Tuning a nanobody against a DUF1036 domain-containing protein

The target was a DUF1036 domain-containing protein from unclassified Alphaproteobacteria.

Target sequence: MLLSALAGMVVAADLPAAAQSQTPATAPDGFRVCNLTGGEVEVAKALNVKGKSGDPNDIISEGWYKFAAGECAMLWTGKLKYRYYLLYAQNKKTKQEWAGEHWICVSREPFTIRKGICDASQYRRRFFQVDTGKKDSWTQNLRP

Starting nanobody, numbered sequentially rather than by an antibody scheme: EVQLVESGGGLVQAGGSLRLSCVASGIDISFHNMAWYRQPPGNERDWVATIIFRNTAYADSVKGRFTVSRDNAKNTLYLQMNSLEPEDTATYYCWDGFNDIWGQGTLVTVSS

Here is the predicted structure of the unmutated complex.
């Protein structure tokens, strides 16, 4: 009996308003990450924002974003301003990594790091580069 | 104009509770690393708590007594402070780590 209205909304099978507007129009613009694995994944994001702080090596890294199995979240909101974005992800229980070739500072505790050289409490991980092709939005899936 | 505005400070007896708020305008803080810092009178600014997405961390001195949270619909960061002690007396500041932006602070005084 939960669904008697929805059964009537099959109803709607002919012309529900939702069906008419179900052209998959619009998730909000931004860079979404989805954890498509069966376990918790931690994600760090990074971006080169040249000139913002006056430092020639202006990479900002930020983390850790903990994603439950199947969870998605927007790590940058709004139309994407850059073509290239950097991510690193890991499952600390299985030790699976999603990694690439860009060595960037991270920390054990939640962090925002603006330096190209890690301080004593920081260490490096190999971030992978995502080429968004200058699209306004992107979804990056993390697969088993 | 990007602003962080703290509120909720005041005078409270030891053992009491306060909830601080930090309202952000001009930026969406939903997925930024956000933190609370405090500056006791005559001392340096000390880290209190951090939240990024659903991951939180706390300074040892406040662990178990303070809780950081975020209401993304209101673009607001909170610090719930329970079991307050005189040593918690400080000006509390909200920080957006991604943009390196600070609020102007809200004073908390805990009397014995």
């Amino acid at each position: 009996m939960l669904l008697s209205a929805l059964a009537g909304m099959v109803v709607a099978a002919d012309l529900p308003a939702a069906a008419q507007s179900q052209t998959p129009a619009t998730a909000p613009d931004g860079f979404r990450v989805c954890n498509l694995t069966g376990g918790e994944v931690e994600v760090a994001k990074a971006l080169n924002v040249k000139g913002k702080s006056g430092d020639p090596n202006d990479i900002i890294s930020e983390g850790w974003y903990k994603f439950a199995a199947g969870e998605c979240a927007m790590l940058w909101t709004g139309k994407l301003k850059y073509r290239y974005y950097l991510l690193y992800a890991q499952n600390k229980k299985t030790k699976q990594e999603w990694a690439g070739e860009h060595w960037i500072c991270v920390s054990r505790e939640p962090f925002t790091i603006r330096k190209g050289i890690c301080d004593a409490s920081q260490y490096r991980r190999r971030f992978f580069q995502v080429d968004t092709g200058k699209k306004d939005s992107w979804t990056q899936n993390l697969r088993p | 104009e990007v602003q962080l505005v703290e509120s909720g400070g005041g005078l409270v007896q030891a053992g009491g509770s306060l909830r601080l708020s930090c309202v952000a305008s001009g930026i969406d803080i939903s997925f930024h690393n956000m933190a609370w810092y405090r500056q006791p009178p005559g001392n340096e600014r000390d880290w209190v708590a951090t939240i990024i997405f659903r991951n939180t961390a706390y300074a040892d001195s406040v662990k178990g007594r303070f809780t950081v949270s975020r209401d993304n619909a209101k673009n607001t960061l909170y610090l719930q402070m329970n079991s307050l002690e005189p040593e918690d007396t400080a000006t509390y500041y909200c920080w957006d780590g991604f943009n390196d932006i600070w609020g102007q602070g809200t004073l908390v005084t805990v009397s014995s």

All structures and binding outcomes here were predicted by computer, not measured.

The first variant combined N33S in CDR1 with A57Q in CDR2. N33 had hydrogen-bonded to target T112 and the backbone of target F111, and through its own backbone to target E62. A57 had rested on target P110. The predicted effect was strongly negative, and the starting design remained the running best. No reliable pose emerged. Serine may have been too short to maintain the hydrogen bonds, or glutamine too bulky beside the proline.

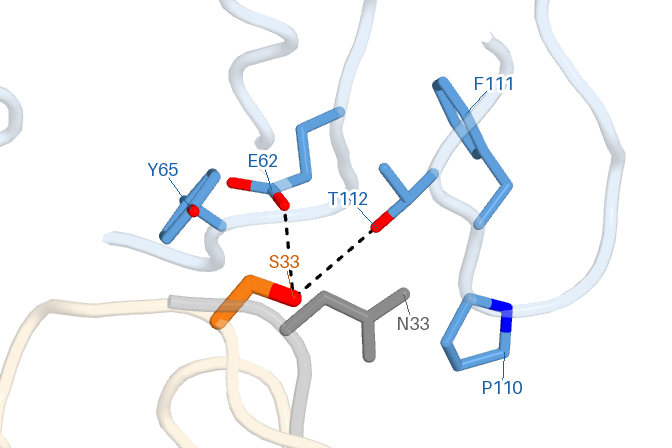
N33S near target E62, F111 and T112, with the old side chain in gray, the new one in orange and target residues in blue. Only one of the repeated predictions is pictured each time, with dashes for its possible hydrogen bonds; only those that persist from model to model count as bonds in the text.

G97N added a side chain in CDR3, where glycine had formed a backbone hydrogen bond to target R114. This had a negative predicted effect and was dropped. The pose was again uncertain, leaving no contacts to interpret, though the loop may have needed glycine's small size or flexibility.

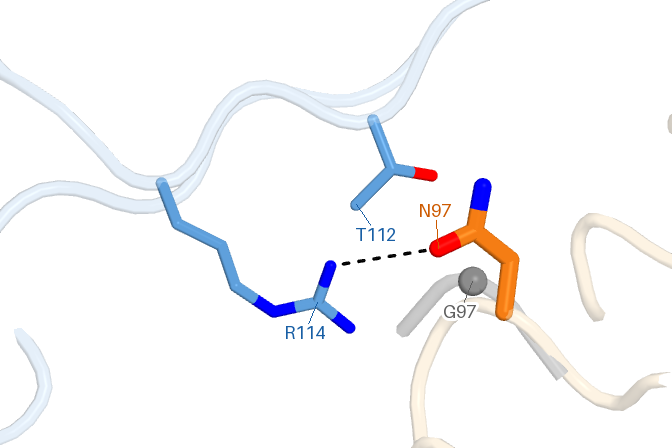
G97N near target T112 and R114.

F98W enlarged the neighboring residue, which had lain against target I60 and E62 and made a backbone hydrogen bond to target R114. The predicted effect was strongly positive, making this the running best. Tryptophan kept those contacts, reached target K45, A46, L47 and W76, and added a backbone hydrogen bond to E62. Its larger ring probably filled a partly hydrophobic site that phenylalanine had left incompletely covered.

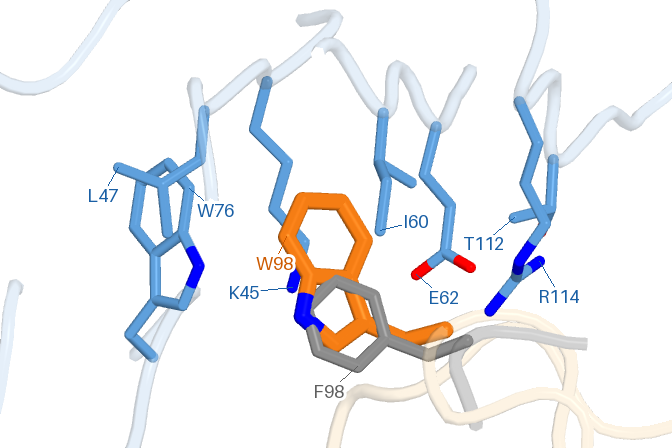
F98W among target K45, L47, I60, E62, W76 and R114.

F31V in CDR1 came with D100N in CDR3. F31 had touched target A73 and M74, with a backbone hydrogen bond to target Y65, while D100 had leaned on target R114. Together they had a positive predicted effect, and both were carried forward. V31 touched M74 and target T77 and added a backbone hydrogen bond to target K45, while N100 stayed against R114. The smaller valine may have let CDR1 settle closer, although this variant alone could not assign the credit.

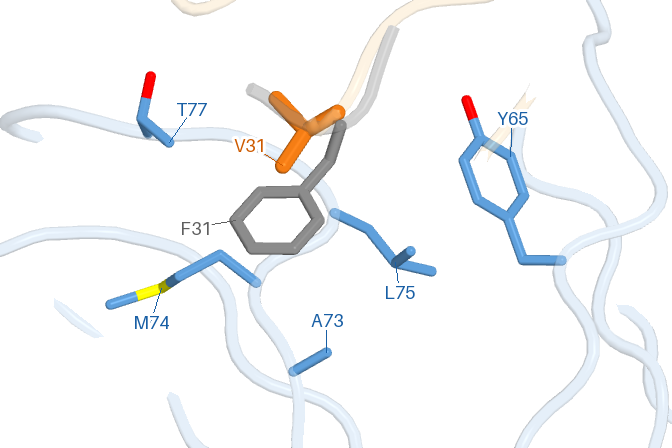
F31V near target Y65, A73, M74 and T77.

G97E put an acidic side chain on the residue whose backbone bonded to target R114. The predicted effect was negative, so glycine stayed. Glutamate kept that bond and touched target T112, but the binder's W98 lost target A46 and W76 and its hydrogen bond to target E62. The added side chain seemed to unsettle its neighbor.

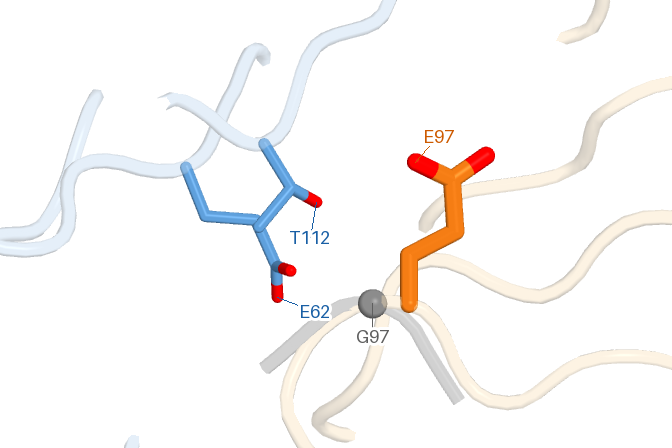
G97E near target E62 and T112.

G97H and W98S changed both the glycine bonded to target R114 and the tryptophan spanning target K45, A46, L47, I60, E62 and W76. The pair was set aside, its predicted effect being negative. H97 touched target T112, and S98 hydrogen-bonded to E62, but the ring's broad packing was gone. A small polar group was probably a poor substitute, though losing glycine may also have contributed.

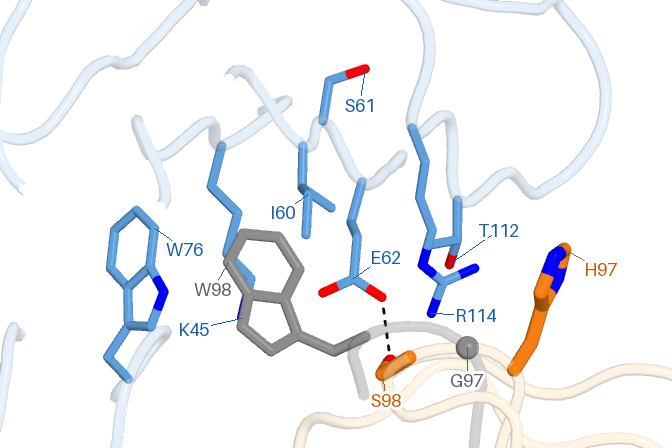
W98S and G97H near target I60, E62, W76, T112 and R114.

D28Q replaced a CDR1 aspartate that had rested on target T77. The predicted effect was neutral, and D28 was retained. Glutamine made the same contact, suggesting that the charge mattered little here.

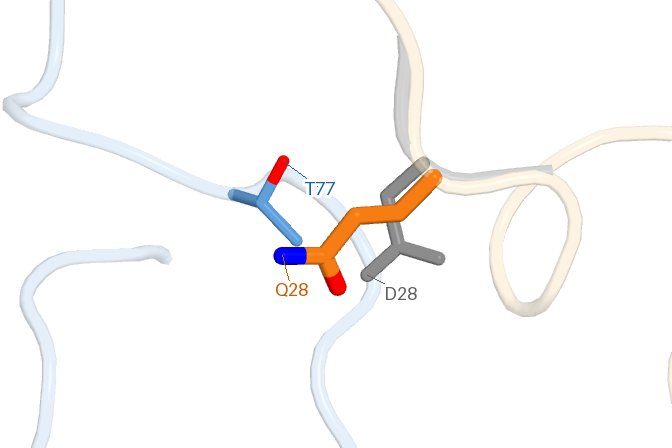
D28Q beside target T77.

V31G and F53V shrank two hydrophobic residues. V31 had touched target M74 and T77, and F53, in CDR2, had covered target Y65, F67, A73 and L75. A large negative effect was predicted, and neither was kept. G31 preserved the backbone hydrogen bonds but lost its packing, while V53 reached only Y65. Stripping nonpolar contact from this face of the target's strands was the likely cost.

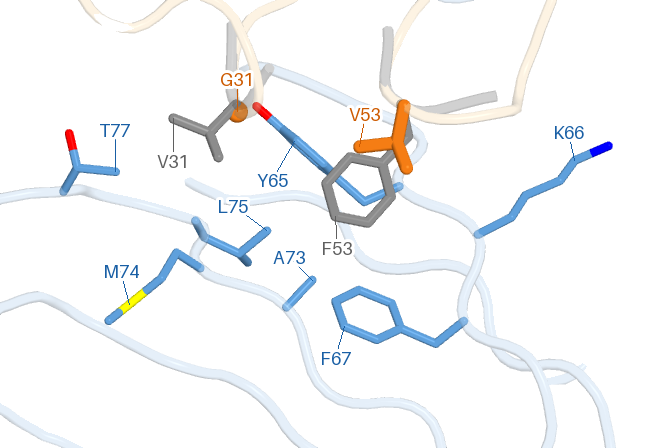
V31G and F53V near target Y65, F67, A73, M74, L75 and T77.

W98F and N100D restored the starting residues at the broad tryptophan site and beside target R114. The predicted effect was strongly negative, leaving the running best unchanged. D100 still touched R114, but F98 lost target K45, A46 and W76 and the hydrogen bond to target E62. Given the earlier result for F98W alone, the smaller ring probably explained much of the decline.

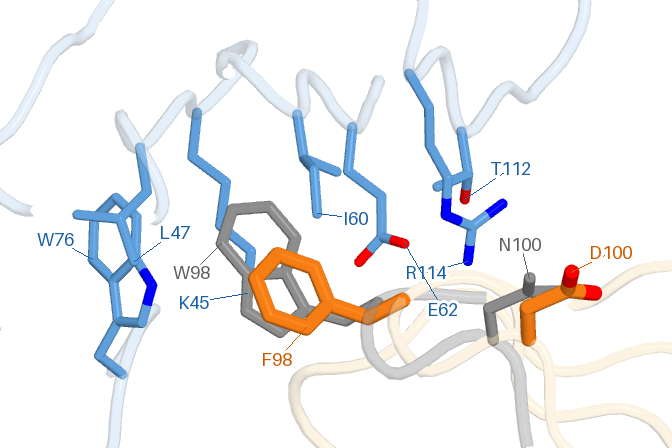
W98F and N100D near target K45, L47, I60, E62, W76 and R114.

N99D and N100E placed two acids in CDR3, where N99 had grazed target R114 and N100 had lain against it. The predicted effect was negligible, and both asparagines stayed. D99 remained peripheral, while E100 formed a salt bridge with R114. Charge pairs at a protein surface often gain little because both partners must give up water, which may have applied here.

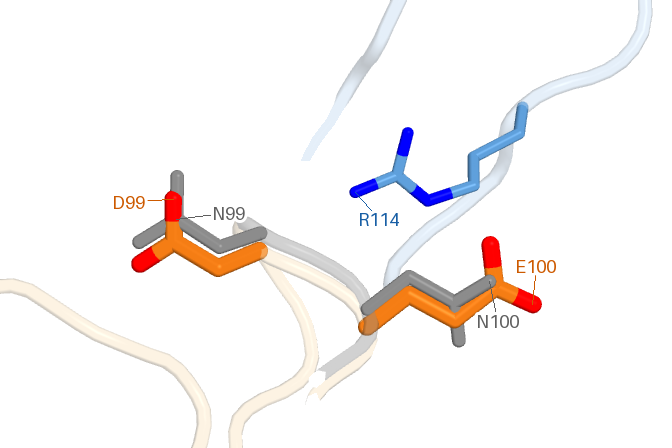
N100E and N99D beside target R114.

V31F reverted the valine that had touched target M74 and T77 and made backbone hydrogen bonds to target K45 and Y65. On its own, this mutation had a negative predicted effect and was discarded. Phenylalanine touched target A73 and M74 but lost T77 and the K45 bond. This isolated a preference for valine, perhaps because the ring held the backbone away from the target.

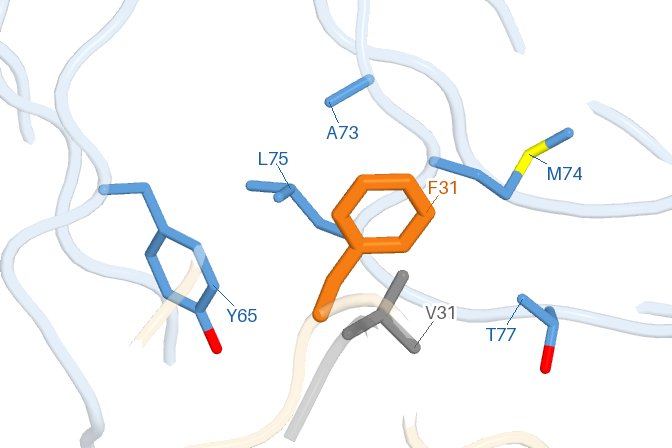
V31F near target Y65, A73, M74 and T77.

N33I was paired with I52V. N33 had bonded to target E62, F111 and T112, and I52, in CDR2, had touched target E62, G63, Y65 and P110. The predicted effect was strongly negative, so both were rejected. I33 gained packing on P110 and F111 but lost the hydrogen bonds to F111 and T112, while V52 lost E62 and G63. Nonpolar contact probably could not replace the amide's bonds, although the shorter residue 52 may have shared the blame.

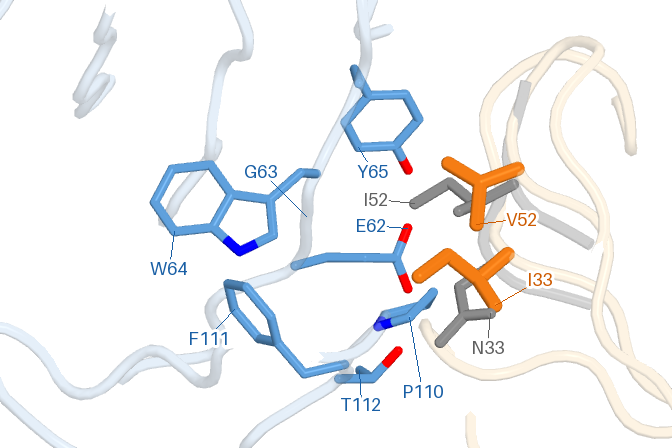
N33I and I52V near target E62, G63, Y65, P110, F111 and T112.

G97K and N100S altered two residues that had contacted target R114, through a backbone bond and packing respectively. Their predicted effect was negative, and the running best stood. K97 touched target T112, S100 only brushed R114, and the binder's W98 again lost target A46 and its bond to target E62. With lysine resembling glutamate, bulk at 97 seemed a likelier problem than charge.

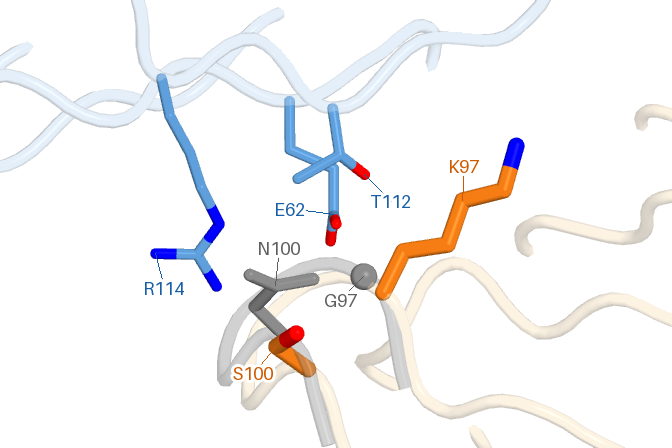
G97K and N100S near target E62, T112 and R114.

F53Y added a hydroxyl to the ring covering target Y65, F67, A73 and L75, while G97V replaced the glycine bonded to target R114. This variant had a negative predicted effect and was not kept. Y53 hydrogen-bonded to target E71 but left Y65, F67 and L75, and V97 touched target T112. Either the shifted ring or the loss of glycine could have been responsible.

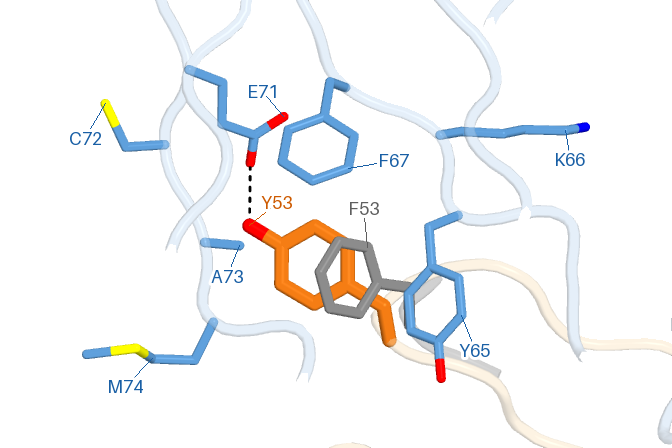
F53Y near target Y65, F67, E71 and A73.

S30R changed a CDR1 residue with no stable target contact, and N55S shortened a CDR2 residue that had skimmed target W64, K66 and P110. The predicted effect was positive, and both entered the running best. R30 found no steady partner, and S55 only brushed W64 and K66. The binder's F53 gained target K66 and E71, but contacts elsewhere with target T77 and E62 disappeared. These shifts did not clearly explain the gain.

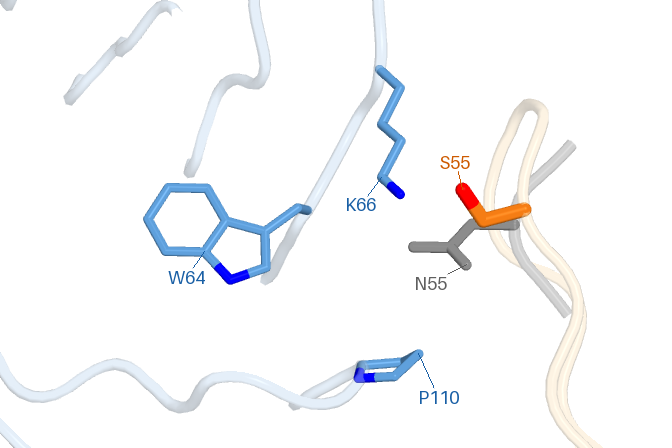
N55S near target W64, K66 and P110.

D28S and W95L, the latter in CDR3, replaced residues in light contact with target T77 and T112 respectively. The predicted effect was negative, and the pair was dropped. Neither new residue held a target contact, and the binder's V31 lost its bond to target K45. W95 may have helped support the binding loops, but the two mutations were not tested separately.

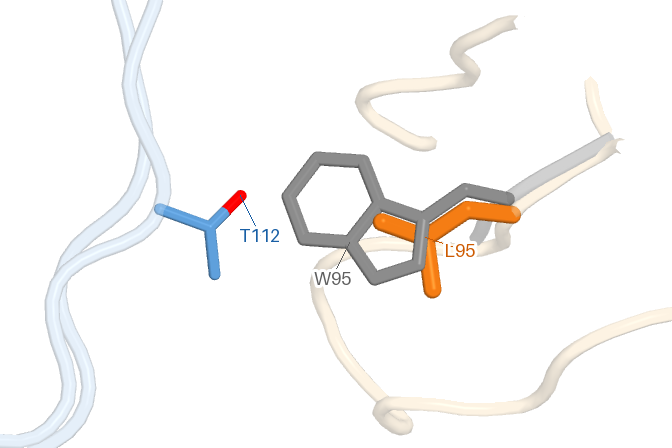
W95L near target T112.

I52L reshaped the residue lying on target G63, Y65 and P110, and W98F trimmed the ring that extended to target A46 and W76. The predicted effect was negative, so neither was adopted. L52 added target E62, whereas F98 kept its backbone bonds but lost A46 and W76. The smaller ring was again the likelier cause.

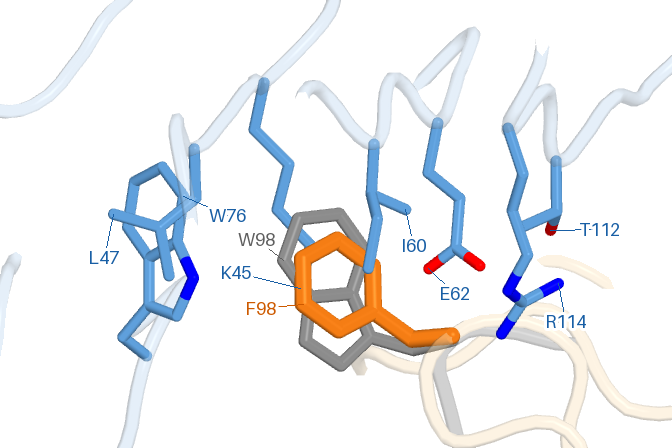
W98F among target K45, L47, I60, E62, W76 and R114.

The best design overall carried S30R, F31V, N55S, F98W and D100N. Its modelled interface was confident, and its predicted improvement over the start was large.

Final sequence: EVQLVESGGGLVQAGGSLRLSCVASGIDIRVHNMAWYRQPPGNERDWVATIIFRSTAYADSVKGRFTVSRDNAKNTLYLQMNSLEPEDTATYYCWDGWNNIWGQGTLVTVSS

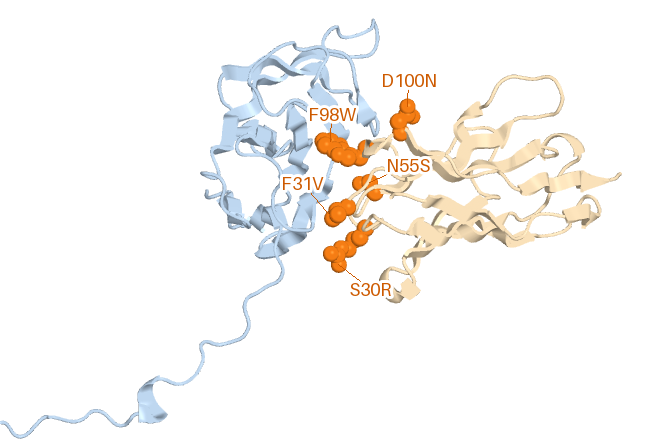
The final complex, with the target in pale blue, the binder in pale orange and side chains that differ from the start as orange spheres.

For this target, the predictions most clearly favored tryptophan at binder position 98, spanning the site around target L47, I60 and W76, with glycine beside it at 97. At 31 they favored a compact hydrophobic residue, valine, near target M74, with its backbone bonded to target K45 and Y65. They also supported keeping N33 for hydrogen bonds to target F111 and T112, and I52 and F53 for packing around target Y65, although these were changed only in pairs. The binder's R54, modelled in a salt bridge with target E71, was never varied. R30 and S55 were favored together for unclear reasons, while positions 28, 99 and 100 tolerated some changes in charge. The predictions argued against adding a side chain at 97, shrinking 98, placing phenylalanine at 31, or giving up broad packing for an isolated polar contact.